# Antibody recognition of a CCA-adding enzyme C-terminal domain-containing protein

The target is a CCA-adding enzyme C-terminal domain-containing protein from Chloroflexota.

Target sequence: MKRLNPPAKLTRVVKDTARLKLHLPLLNNPSLKPSEIYYFLQEYAPLAIKANIIAEDEPMIRQHLELFFSKLRYVKPCLNGEELQRLGIPAGTKLGEILEILHKARLDGEVTTKDDEEKLAQRLKP

Starting antibody Fv, numbered sequentially along each chain: VH: EVQLVQSGAEVKKPGESLRISCKGSGYIFTHYAISWVRQMPGKGLEWMGRILPIFNLTNYSPSFQGHVTLSADKSISTAYLQWSSLKASDTAIYYCARNLNMPSGTPDSWGQGTLVTVSS VL: DIQMTQSPSSLSASVGDRVTITCRASQSGISYFNWYQQKPGKAPKLLIYADDKLQSGVPSRFSGRLSGTDFTLTISSLQPEDFATYYCQQDDIFSGTFGQGTKVEIK

This is the structural model for those sequences.
Amino acid sequence: MKRLNPPAKLTRVVKDTARLKLHLPLLNNPSLKPSEIYYFLQEYAPLAIKANIIAEDEPMIRQHLELFFSKLRYVKPCLNGEELQRLGIPAGTKLGEILEILHKARLDGEVTTKDDEEKLAQRLKP
Amino acid sequence: EVQLVQSGAEVKKPGESLRISCKGSGYIFTHYAISWVRQMPGKGLEWMGRILPIFNLTNYSPSFQGHVTLSADKSISTAYLQWSSLKASDTAIYYCARNLNMPSGTPDSWGQGTLVTVSS
Amino acid sequence: DIQMTQSPSSLSASVGDRVTITCRASQSGISYFNWYQQKPGKAPKLLIYADDKLQSGVPSRFSGRLSGTDFTLTISSLQPEDFATYYCQQDDIFSGTFGQGTKVEIK
């Protein structure tokens, strides 16, 4: 009988579920900003996050997991790389850095419209 | 623009103390672990330990436990690696590196390295 | 303490060759595995993280694979800029052990 290897997707979900479980106490912090919750959770598989929501009894931890699963993971800047280049930002590392700043600002509610993002991007131009 | 800027090269004698620094910028310093990695002349990479600044939580490699101290000053986004008493075998390049996300131990952005030379 | 055995310690190859480097962990677990490239006088550069994810900006000729306790880095068609030393790392929750390195040299 040939050895069965689980699909890479399933293996990652299992690893993520176990690792996230061990780190959950770090989410028991009422001072965490939405961007911090995003950065904490963004590399975990969504199914692993859902499994931990189902299993978690601590209200603050569950609230942070639920915020990410239902809202934060869908948050993206309104501007994309092509639009930033049209605003005069060169392709490469600088473009990526500005996209990250815009993303963080949107996660934290510091910008709420495309115009807000454009104003922030203009301030960050070289 | 994630940057880790380390303090400059050091020349020391055995028994002296030393603290080297790693200043992070362009990201949320307190929520990403900083790993420290030693590379002795002509040798491979050795993971020394990490610190998670928001909780001041440290984990050390058994080889370095008790020999070095990791700390951070959140107010100036700076991590530190410290020896109370240097040995000649501490001669190496020391790198700091930011991990990809808070629970991950995967260094993705590295400092330029600090050369520490310990000789009589 | 988890031990990482990286093989080979060095190899010689020609431009265009397919190169495979292997790391084996002394124990199985829930660890992720990473690969780094280091050129002389430079800090290491992350290539592969979380077993098989390609870091942004890294060419697609690099790939990672985990099978059991064997973690491999493959370079599908070696380029002149790929001559360097490669390190695997086991990213455990409480440690980040590196393999001893594999030097890839021009034949």
């Amino acid at each position: 009988m040939k050895r069965l290897n689980p699909p890479a997707k399933l293996t990652r979900v299992v690893k993520d579920t176990a690792r996230l479980k061990l780190h959950l106490p770090l989410l028991n912090n009422p001072s965490l900003k939405p961007s911090e919750i995003y950065y904490f959770l963004q590399e975990y598989a969504p199914l692993a996050i859902k499994a931990n929501i189902i299993a978690e009894d601590e209200p603050m931890i569950r609230q942070h997991l639920e915020l990410f699963f239902s809202k934060l993971r869908y948050v993206k800047p309104c501007l994309n790389g092509e639009e930033l280049q049209r605003l005069g930002i060169p392709a490469g590392t600088k473009l990526g850095e500005i996209l990250e700043i815009l993303h963080k600002a949107r996660l934290d509610g510091e910008v709420t419209t495309k115009d807000d993002e454009e104003k922030l991007a203009q301030r960050l131009k070289p | 623009e994630v940057q880790l800027v380390q303090s400059g090269a050091e020349v020391k004698k055995p028994g002296e103390s030393l603290r080297i620094s790693c200043k992070g910028s362009g990201y949320i310093f307190t929520h990403y672990a900083i790993s420290w990695v030693r590379q002795m002349p002509g040798k491979g990479l050795e993971w020394m330990g990490r610190i998670l600044p928001i909780f001041n939580l440290t984990n050390y490699s058994p080889s370095f436990q008790g020999h070095v101290t990791l700390s951070a000053d959140k107010s100036i986004s700076t991590a530190y690696l410290q020896w109370s008493s240097l040995k000649a075998s501490d001669t190496a390049i020391y790198y700091c590196a930011r991990n990809l996300n808070m629970p991950s131990g995967t260094p993705d952005s590295w400092g330029q390295g600090t050369l520490v030379t310990v000789s009589s | 303490d988890i031990q990482m055995t990286q093989s080979p310690s060095s190899l010689s190859a020609s431009v265009g060759d397919r190169v495979t480097i292997t790391c084996r962990a002394s124990q199985s677990g829930i660890s992720y595995f990473n690969w780094y490239q280091q050129k002389p006088g430079k800090a290491p550069k992350l290539l592969i993280y979380a077993d098989d994810k390609l870091q942004s900006g890294v060419p697609s000729r690099f790939s990672g694979r985990l099978s059991g306790t064997d973690f491999t880095l493959t370079i599908s068609s070696l380029q002149p800029e790929d001559f360097a030393t490669y390190y695997c790392q086991q990213d455990d929750i409480f440690s980040g052990t590196f393999g001893q390195g594999t030097k890839v040299e021009i034949k």

All structures and outcomes here are model predictions, untested by experiment.

## Step 1: light-chain Tyr32His

Light-chain Tyr32His is expected to hurt. In CDR-L1, the tyrosine lies against target Lys15 and Arg19 and hydrogen-bonds to Asp16. Histidine is shorter and lacks the hydroxyl, so it may be unable to serve both roles. The variant cannot be placed reliably, leaving its contacts unknown, and the parent sequence stands.

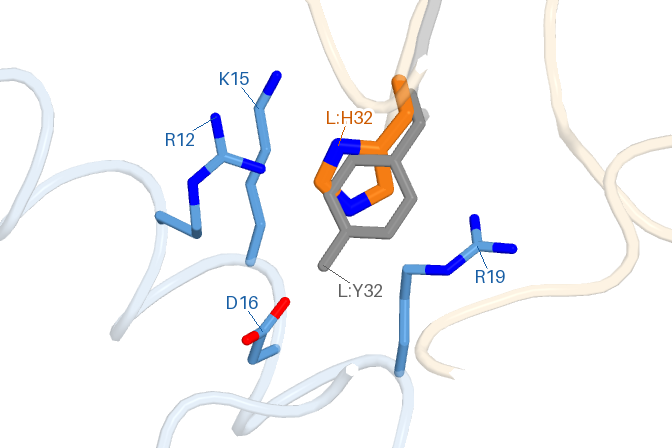
Light-chain Tyr32His overlaid on the parent's pose, with the old side chain gray, the new one orange, and target Arg12, Lys15, Asp16 and Arg19 blue. These views use one predicted model apiece and draw its polar contacts as dashes; the text counts only contacts that most of the models share.

## Step 2: light-chain Asp51Tyr

Light-chain Asp51Tyr is also expected to hurt. This CDR-L2 aspartate forms a salt bridge with target Lys15, which a bulky, neutral ring cannot reproduce. Losing the charge pair is a plausible cause, although the variant's binding geometry is too uncertain to confirm it. Asp51 stays.

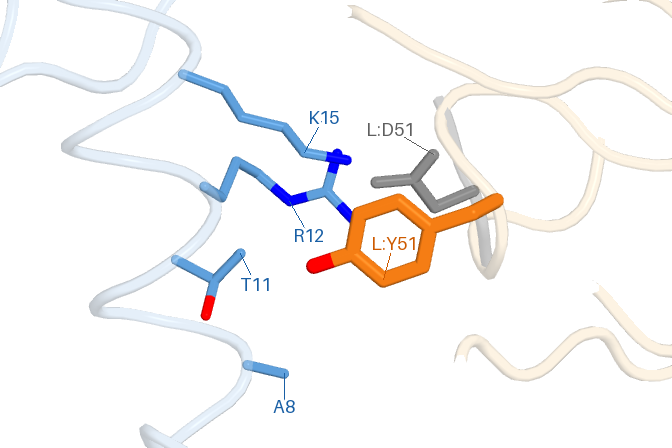
Light-chain Asp51Tyr overlaid on the parent's pose, near target Arg12 and Lys15.

## Step 3: heavy-chain Phe55Leu

Heavy-chain Phe55Leu is expected to help greatly. The CDR-H2 phenylalanine rests against target Leu26, whereas leucine only grazes it, and heavy-chain Ile28 loses contact with target Tyr39. These losses do not explain the gain; perhaps the smaller side chain lets the antibody settle more comfortably. Leu55 enters the parent sequence.

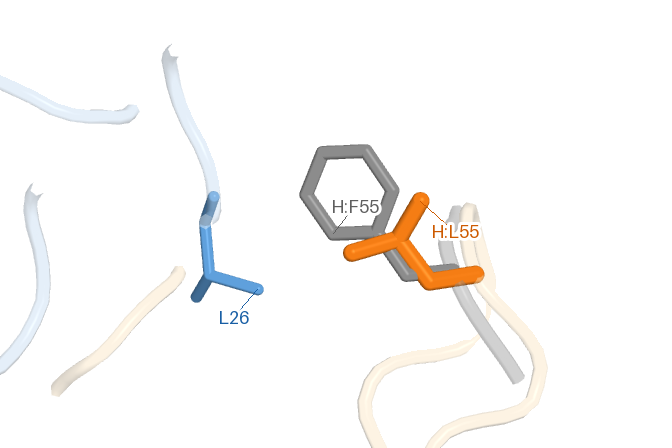
Heavy-chain Phe55Leu beside target Leu26, with the old binder superimposed on the new pose.

## Step 4: heavy-chain His31Phe

Heavy-chain His31Phe is expected to help by a wide margin. In the current parent, this CDR-H1 histidine meets target Ser35, Tyr39 and Lys104. Phenylalanine keeps those neighbors and reaches Glu100 as well. A larger, nonpolar ring probably suits the aromatic surface of Tyr39 and the hydrocarbon stems of the charged residues.

Nearby, heavy-chain Glu1 gains contact with target Gly92, and heavy-chain Gly26 forms a backbone-to-backbone hydrogen bond with target Glu97. Phe31 is carried forward.

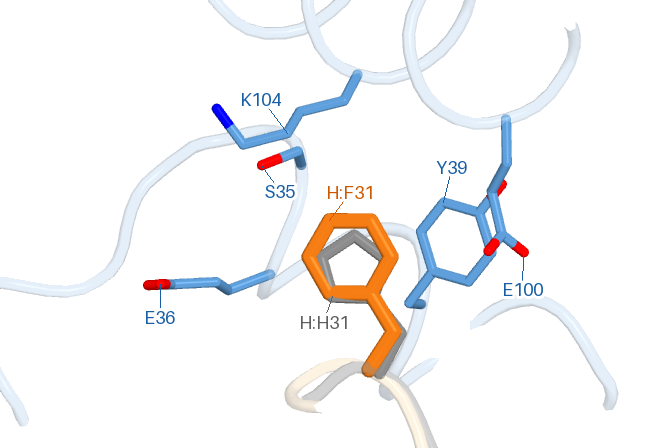
Heavy-chain His31Phe among target Ser35, Glu36, Tyr39, Glu100 and Lys104.

## Step 5: heavy-chain Leu57Tyr + light-chain Ile30Glu

Together, heavy-chain Leu57Tyr + light-chain Ile30Glu are expected to help. In CDR-H2, tyrosine turns a glancing contact with target Leu26 into firm packing. In CDR-L1, glutamate retains isoleucine's contact with target Ala18 and its backbone hydrogen bond to Arg19, but no longer packs against that arginine.

Heavy-chain Leu55 now nestles against target Leu26, heavy-chain Arg50 hydrogen-bonds to target His23, and heavy-chain Met102 reaches target Glu36. The preceding step's contacts with Gly92 and Glu97 disappear. Better coverage of hydrophobic Leu26 may contribute, but neither mutation can be credited separately. Both join the parent sequence.

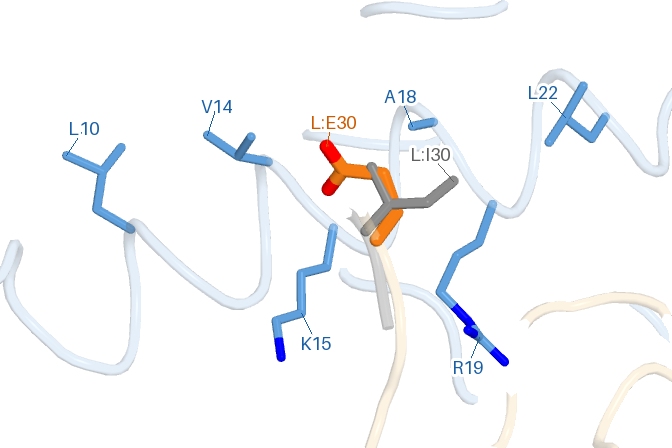
Light-chain Ile30Glu near target Lys15, Ala18, Arg19 and Leu22.

## Step 6: light-chain Ile93Val

Light-chain Ile93Val is expected to make little difference. Either branched side chain at this CDR-L3 position fits against target Arg19 and Leu22, so isoleucine's extra carbon appears dispensable. With nothing gained, the parent keeps Ile93.

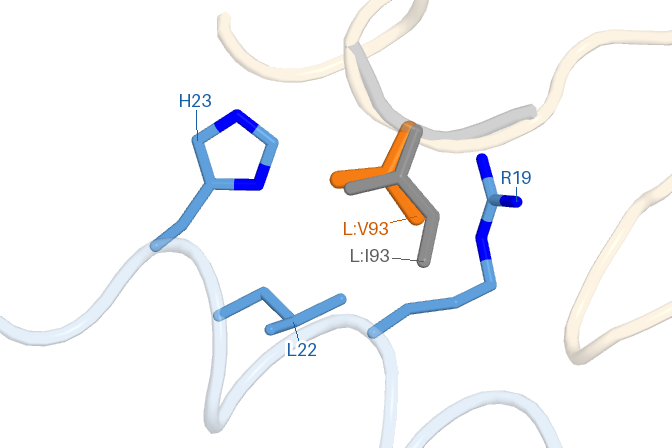
Light-chain Ile93Val beside target Arg19, Leu22 and His23.

## Step 7: light-chain Asp52Glu

No appreciable change is expected from light-chain Asp52Glu. The CDR-L2 aspartate pairs with target Arg12, while the longer glutamate gives up that salt bridge and merely brushes Ala8. Light-chain Ala50 also loses its backbone hydrogen bond to Arg12, and light-chain Lys53 its packing there. The Arg12 contacts therefore seem to contribute little overall. Asp52 is retained.

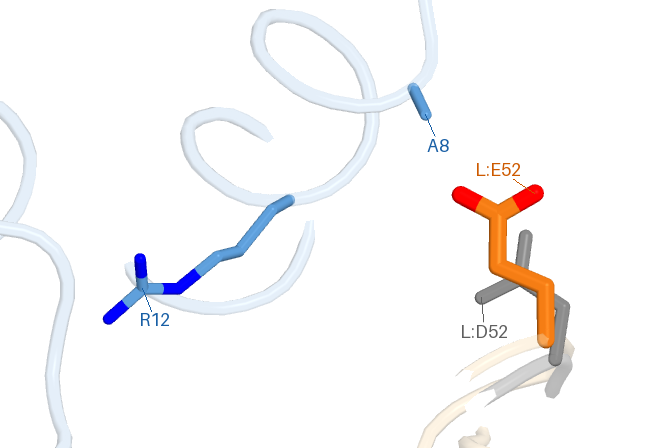
Light-chain Asp52Glu near target Ala8 and Arg12.

## Step 8: heavy-chain Phe31Tyr

Heavy-chain Phe31Tyr is expected to hurt. The ring still lies against target Tyr39, Glu100 and Lys104, and a hydrogen bond replaces the packing with Ser35. Heavy-chain Met102 loses contact with target Glu36. A new hydrogen bond need not be a net gain: the hydroxyl must shed water and find room, costs that may outweigh its benefit here. Phe31 remains.

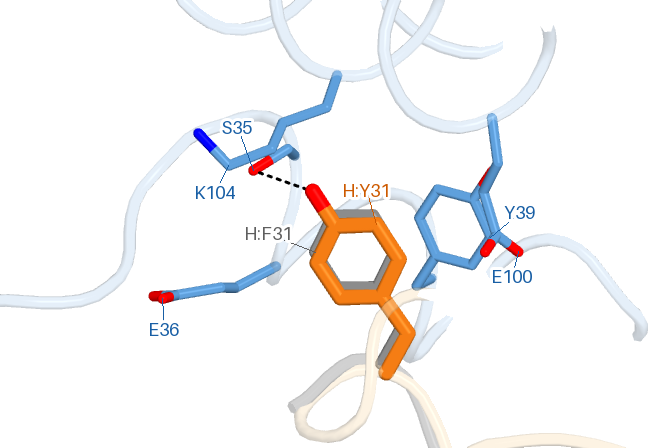
Heavy-chain Phe31Tyr among target Ser35, Glu36, Tyr39, Glu100 and Lys104.

## Step 9: heavy-chain Leu52Gly

Heavy-chain Leu52Gly is expected to hurt severely. This CDR-H2 leucine only skims target Leu26, and glycine makes no lasting contact. Heavy-chain Met102 also loses its packing against target Glu36 and Tyr39. So slight a direct contact hardly accounts for the damage, which suggests that leucine supports the surrounding loops and that glycine leaves a cavity or too much flexibility. The mutation is discarded.

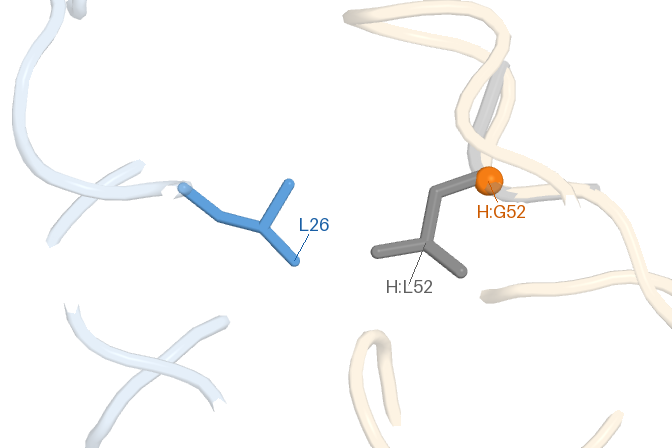
Heavy-chain Leu52Gly beside target Leu26.

## Step 10: heavy-chain Pro103Asn + light-chain Asp92Gln

The pair heavy-chain Pro103Asn + light-chain Asp92Gln is expected to neither help nor hurt. The CDR-H3 proline sits against target His23, Phe40 and Tyr44. Asparagine still contacts His23 and Phe40, hydrogen-bonds to Tyr44 and the Phe40 backbone, and bonds to Glu43 through its own backbone. In CDR-L3, glutamine lightly touches target Arg19, where aspartate had no persistent partner.

Heavy-chain Asn101 gains a hydrogen bond to target Gln42, and heavy-chain Met102 gains a backbone hydrogen bond to target Glu43 while losing Glu36. The richer polar network may only repay the cost of displacing water. Neither mutation is kept.

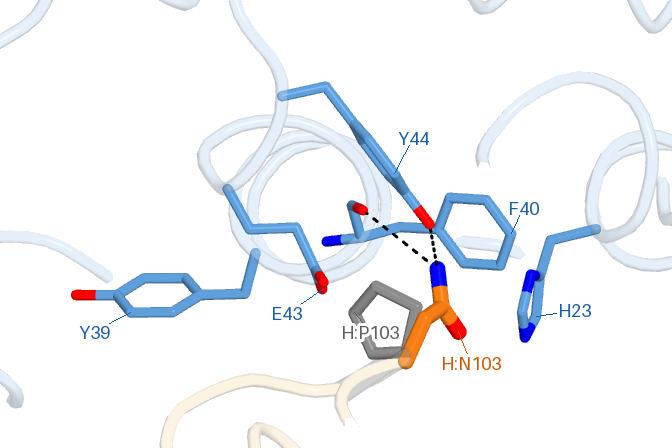
Heavy-chain Pro103Asn among target His23, Phe40, Glu43 and Tyr44.

## Step 11: heavy-chain Pro103Leu

Heavy-chain Pro103Leu is expected to be roughly neutral. Leucine preserves the packing against target His23, Phe40 and Tyr44 and adds a backbone hydrogen bond to Glu43. Heavy-chain Ile54 and Leu55 reach target Phe40, while heavy-chain Met102 leaves Glu36. This aromatic patch appears to accept several side chains, and proline's rigidity may offset leucine's extra contacts. Pro103 stays.

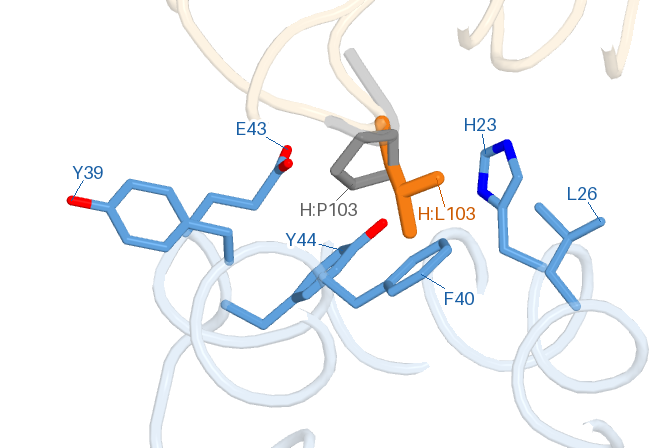
Heavy-chain Pro103Leu among target His23, Phe40, Glu43 and Tyr44.

## Step 12: heavy-chain Tyr27Trp

Little change is expected with heavy-chain Tyr27Trp. Both rings at this CDR-H1 position make only marginal contact with target Glu97 and Glu100. Extra aromatic surface probably offers little unless it can be buried, and the parent sequence is unchanged.

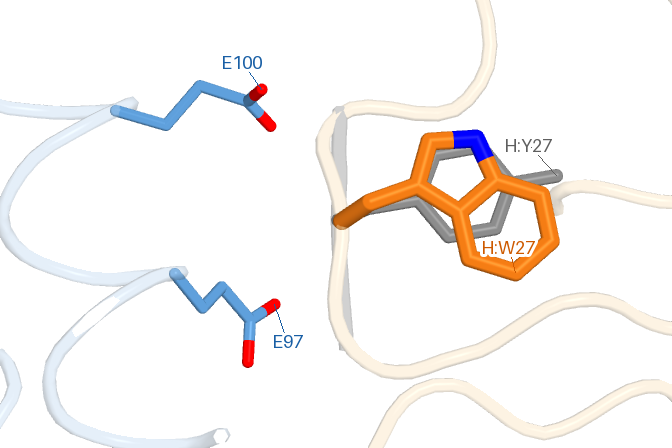
Heavy-chain Tyr27Trp near target Glu97 and Glu100.

## Step 13: heavy-chain Phe31Val + Met102His

Heavy-chain Phe31Val + Met102His is expected to hurt badly. Valine contacts target Glu36 and Tyr39, giving up phenylalanine's reach to Ser35, Glu100 and Lys104. In CDR-H3, methionine lies along target Glu36, Tyr39 and Phe40, whereas histidine moves to Glu43 and Tyr44.

Heavy-chain Ile28 gains target Tyr39 but loses Ile101 and its backbone hydrogen bond to Glu100. The bond between heavy-chain Arg50 and target His23 also breaks. Removing two substantial nonpolar side chains probably undermines the heavy chain's fit, though their shares cannot be separated. Both mutations are dropped.

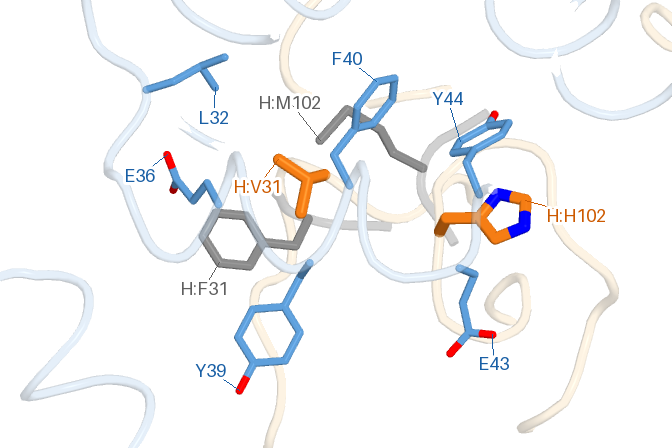
Heavy-chain Phe31Val + Met102His near target Glu36, Tyr39, Phe40, Glu43 and Tyr44, with the old binder superimposed on the new pose.

## Step 14: light-chain Lys53Asn

Light-chain Lys53Asn is expected to have essentially no effect. The CDR-L2 lysine lies against target Arg12, bringing like charges together. Asparagine removes that repulsion but makes no consistent contact, and light-chain Ala50 and Asp52 lose their bonds to Arg12. Relief and loss may cancel, or this region may simply matter little, as step 7 suggests. The parent keeps Lys53.

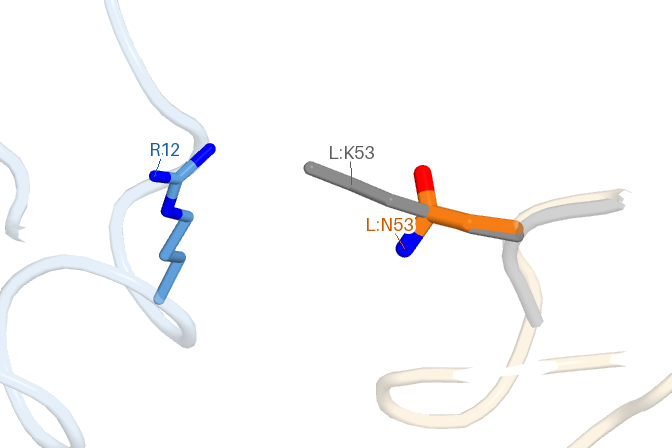
Light-chain Lys53Asn beside target Arg12.

## Step 15: heavy-chain Tyr27Glu + Met102His

Combining heavy-chain Tyr27Glu + Met102His is expected to hurt considerably. Glutamate replaces tyrosine's faint contacts with a salt bridge to target Lys104. Histidine again abandons methionine's site along target Glu36, Tyr39 and Phe40 for Glu43 and Tyr44, this time hydrogen-bonding to the Tyr44 backbone.

The antibody shifts on the target. Heavy-chain Ser25 and Leu55 gain target Glu97 and Phe40, respectively, and light-chain Ile93 reaches His23. Meanwhile, heavy-chain Ile28 and Phe31 lose their hold on target Glu100, and heavy-chain Glu1 leaves Thr93. Met102His is shared with step 13 and is thus a likely suspect, but it is never tested alone. The parent sequence stands.

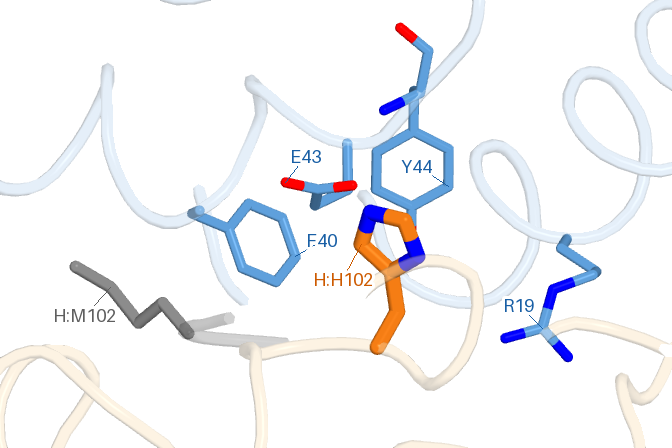
Heavy-chain Met102His near target Phe40, Glu43 and Tyr44, with the old binder superimposed on the new pose.

## Step 16: heavy-chain Tyr32Lys

Heavy-chain Tyr32Lys is expected to hurt markedly. This CDR-H1 tyrosine both lies against target Glu100 and hydrogen-bonds to it. Lysine, despite its complementary charge, finds no stable partner. Elsewhere, light-chain Tyr32 gains target Arg12 and heavy-chain Met102 loses Glu36. The site seems to need a rigid ring with a well-placed donor more than a flexible positive charge, so tyrosine stays.

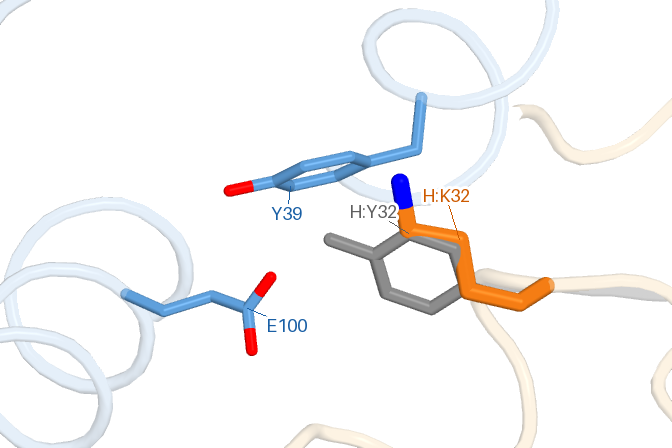
Heavy-chain Tyr32Lys near target Tyr39 and Glu100.

## Step 17: light-chain Glu30Gly

Light-chain Glu30Gly is expected to leave binding much as it is. Glycine loses the contact with target Ala18 but preserves the backbone hydrogen bond to Arg19. The glutamate side chain thus appears to add little, hinting that Tyr57 matters more in step 5, though not proving it. Glu30 is retained.

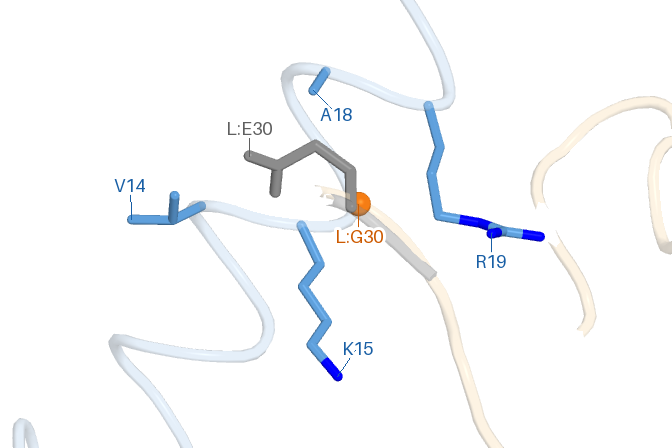
Light-chain Glu30Gly near target Lys15, Ala18 and Arg19.

## The resulting antibody

The best design is the one from step 5, carrying heavy-chain His31Phe + Phe55Leu + Leu57Tyr and light-chain Ile30Glu. It is predicted to bind far better than the starting antibody, and its interface is modelled with confidence.

Final sequence: VH: EVQLVQSGAEVKKPGESLRISCKGSGYIFTFYAISWVRQMPGKGLEWMGRILPILNYTNYSPSFQGHVTLSADKSISTAYLQWSSLKASDTAIYYCARNLNMPSGTPDSWGQGTLVTVSS VL: DIQMTQSPSSLSASVGDRVTITCRASQSGESYFNWYQQKPGKAPKLLIYADDKLQSGVPSRFSGRLSGTDFTLTISSLQPEDFATYYCQQDDIFSGTFGQGTKVEIK

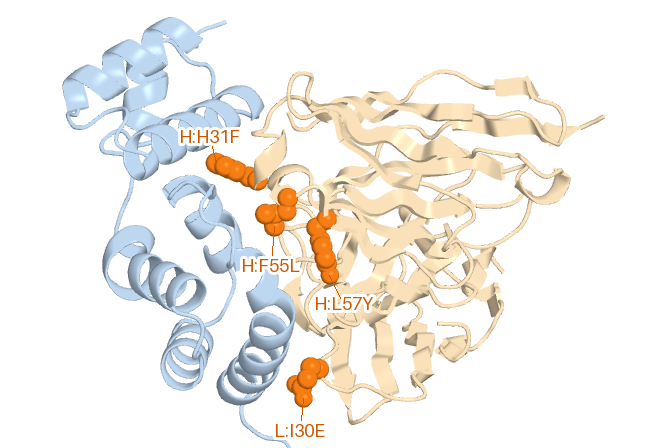
The whole final complex, with the target pale blue, the binder pale orange, and side chains that differ from the start as orange spheres.

## What this target wants from a binder

On the heavy chain, the predictions favor phenylalanine at 31, against target Tyr39, Glu100 and Lys104, and tyrosine at 32, hydrogen-bonded to Glu100. Around target Leu26, they favor leucine at 52 and 55, with tyrosine at 57 supported as part of a pair. Methionine at 102, along target Tyr39 and Phe40, appears worth preserving, although that evidence also comes from paired mutations.

On the light chain, the predictions favor Tyr32 and Asp51, which meet target Lys15, Asp16 and Arg19 with an aromatic surface, a hydrogen bond and a complementary charge. There is more latitude at light-chain 30, 52, 53 and 93, and at heavy-chain 27 and 103, where the individual substitutions from the final parent bring no clear gain or loss.

The predictions argue against histidine at light-chain 32 and tyrosine at light-chain 51. On the heavy chain, they disfavor histidine or tyrosine at 31, lysine at 32, glycine at 52, phenylalanine at 55 and, tentatively, histidine at 102. Overall, they favor well-fitted nonpolar side chains and existing polar anchors over simply adding hydrogen bonds or salt bridges.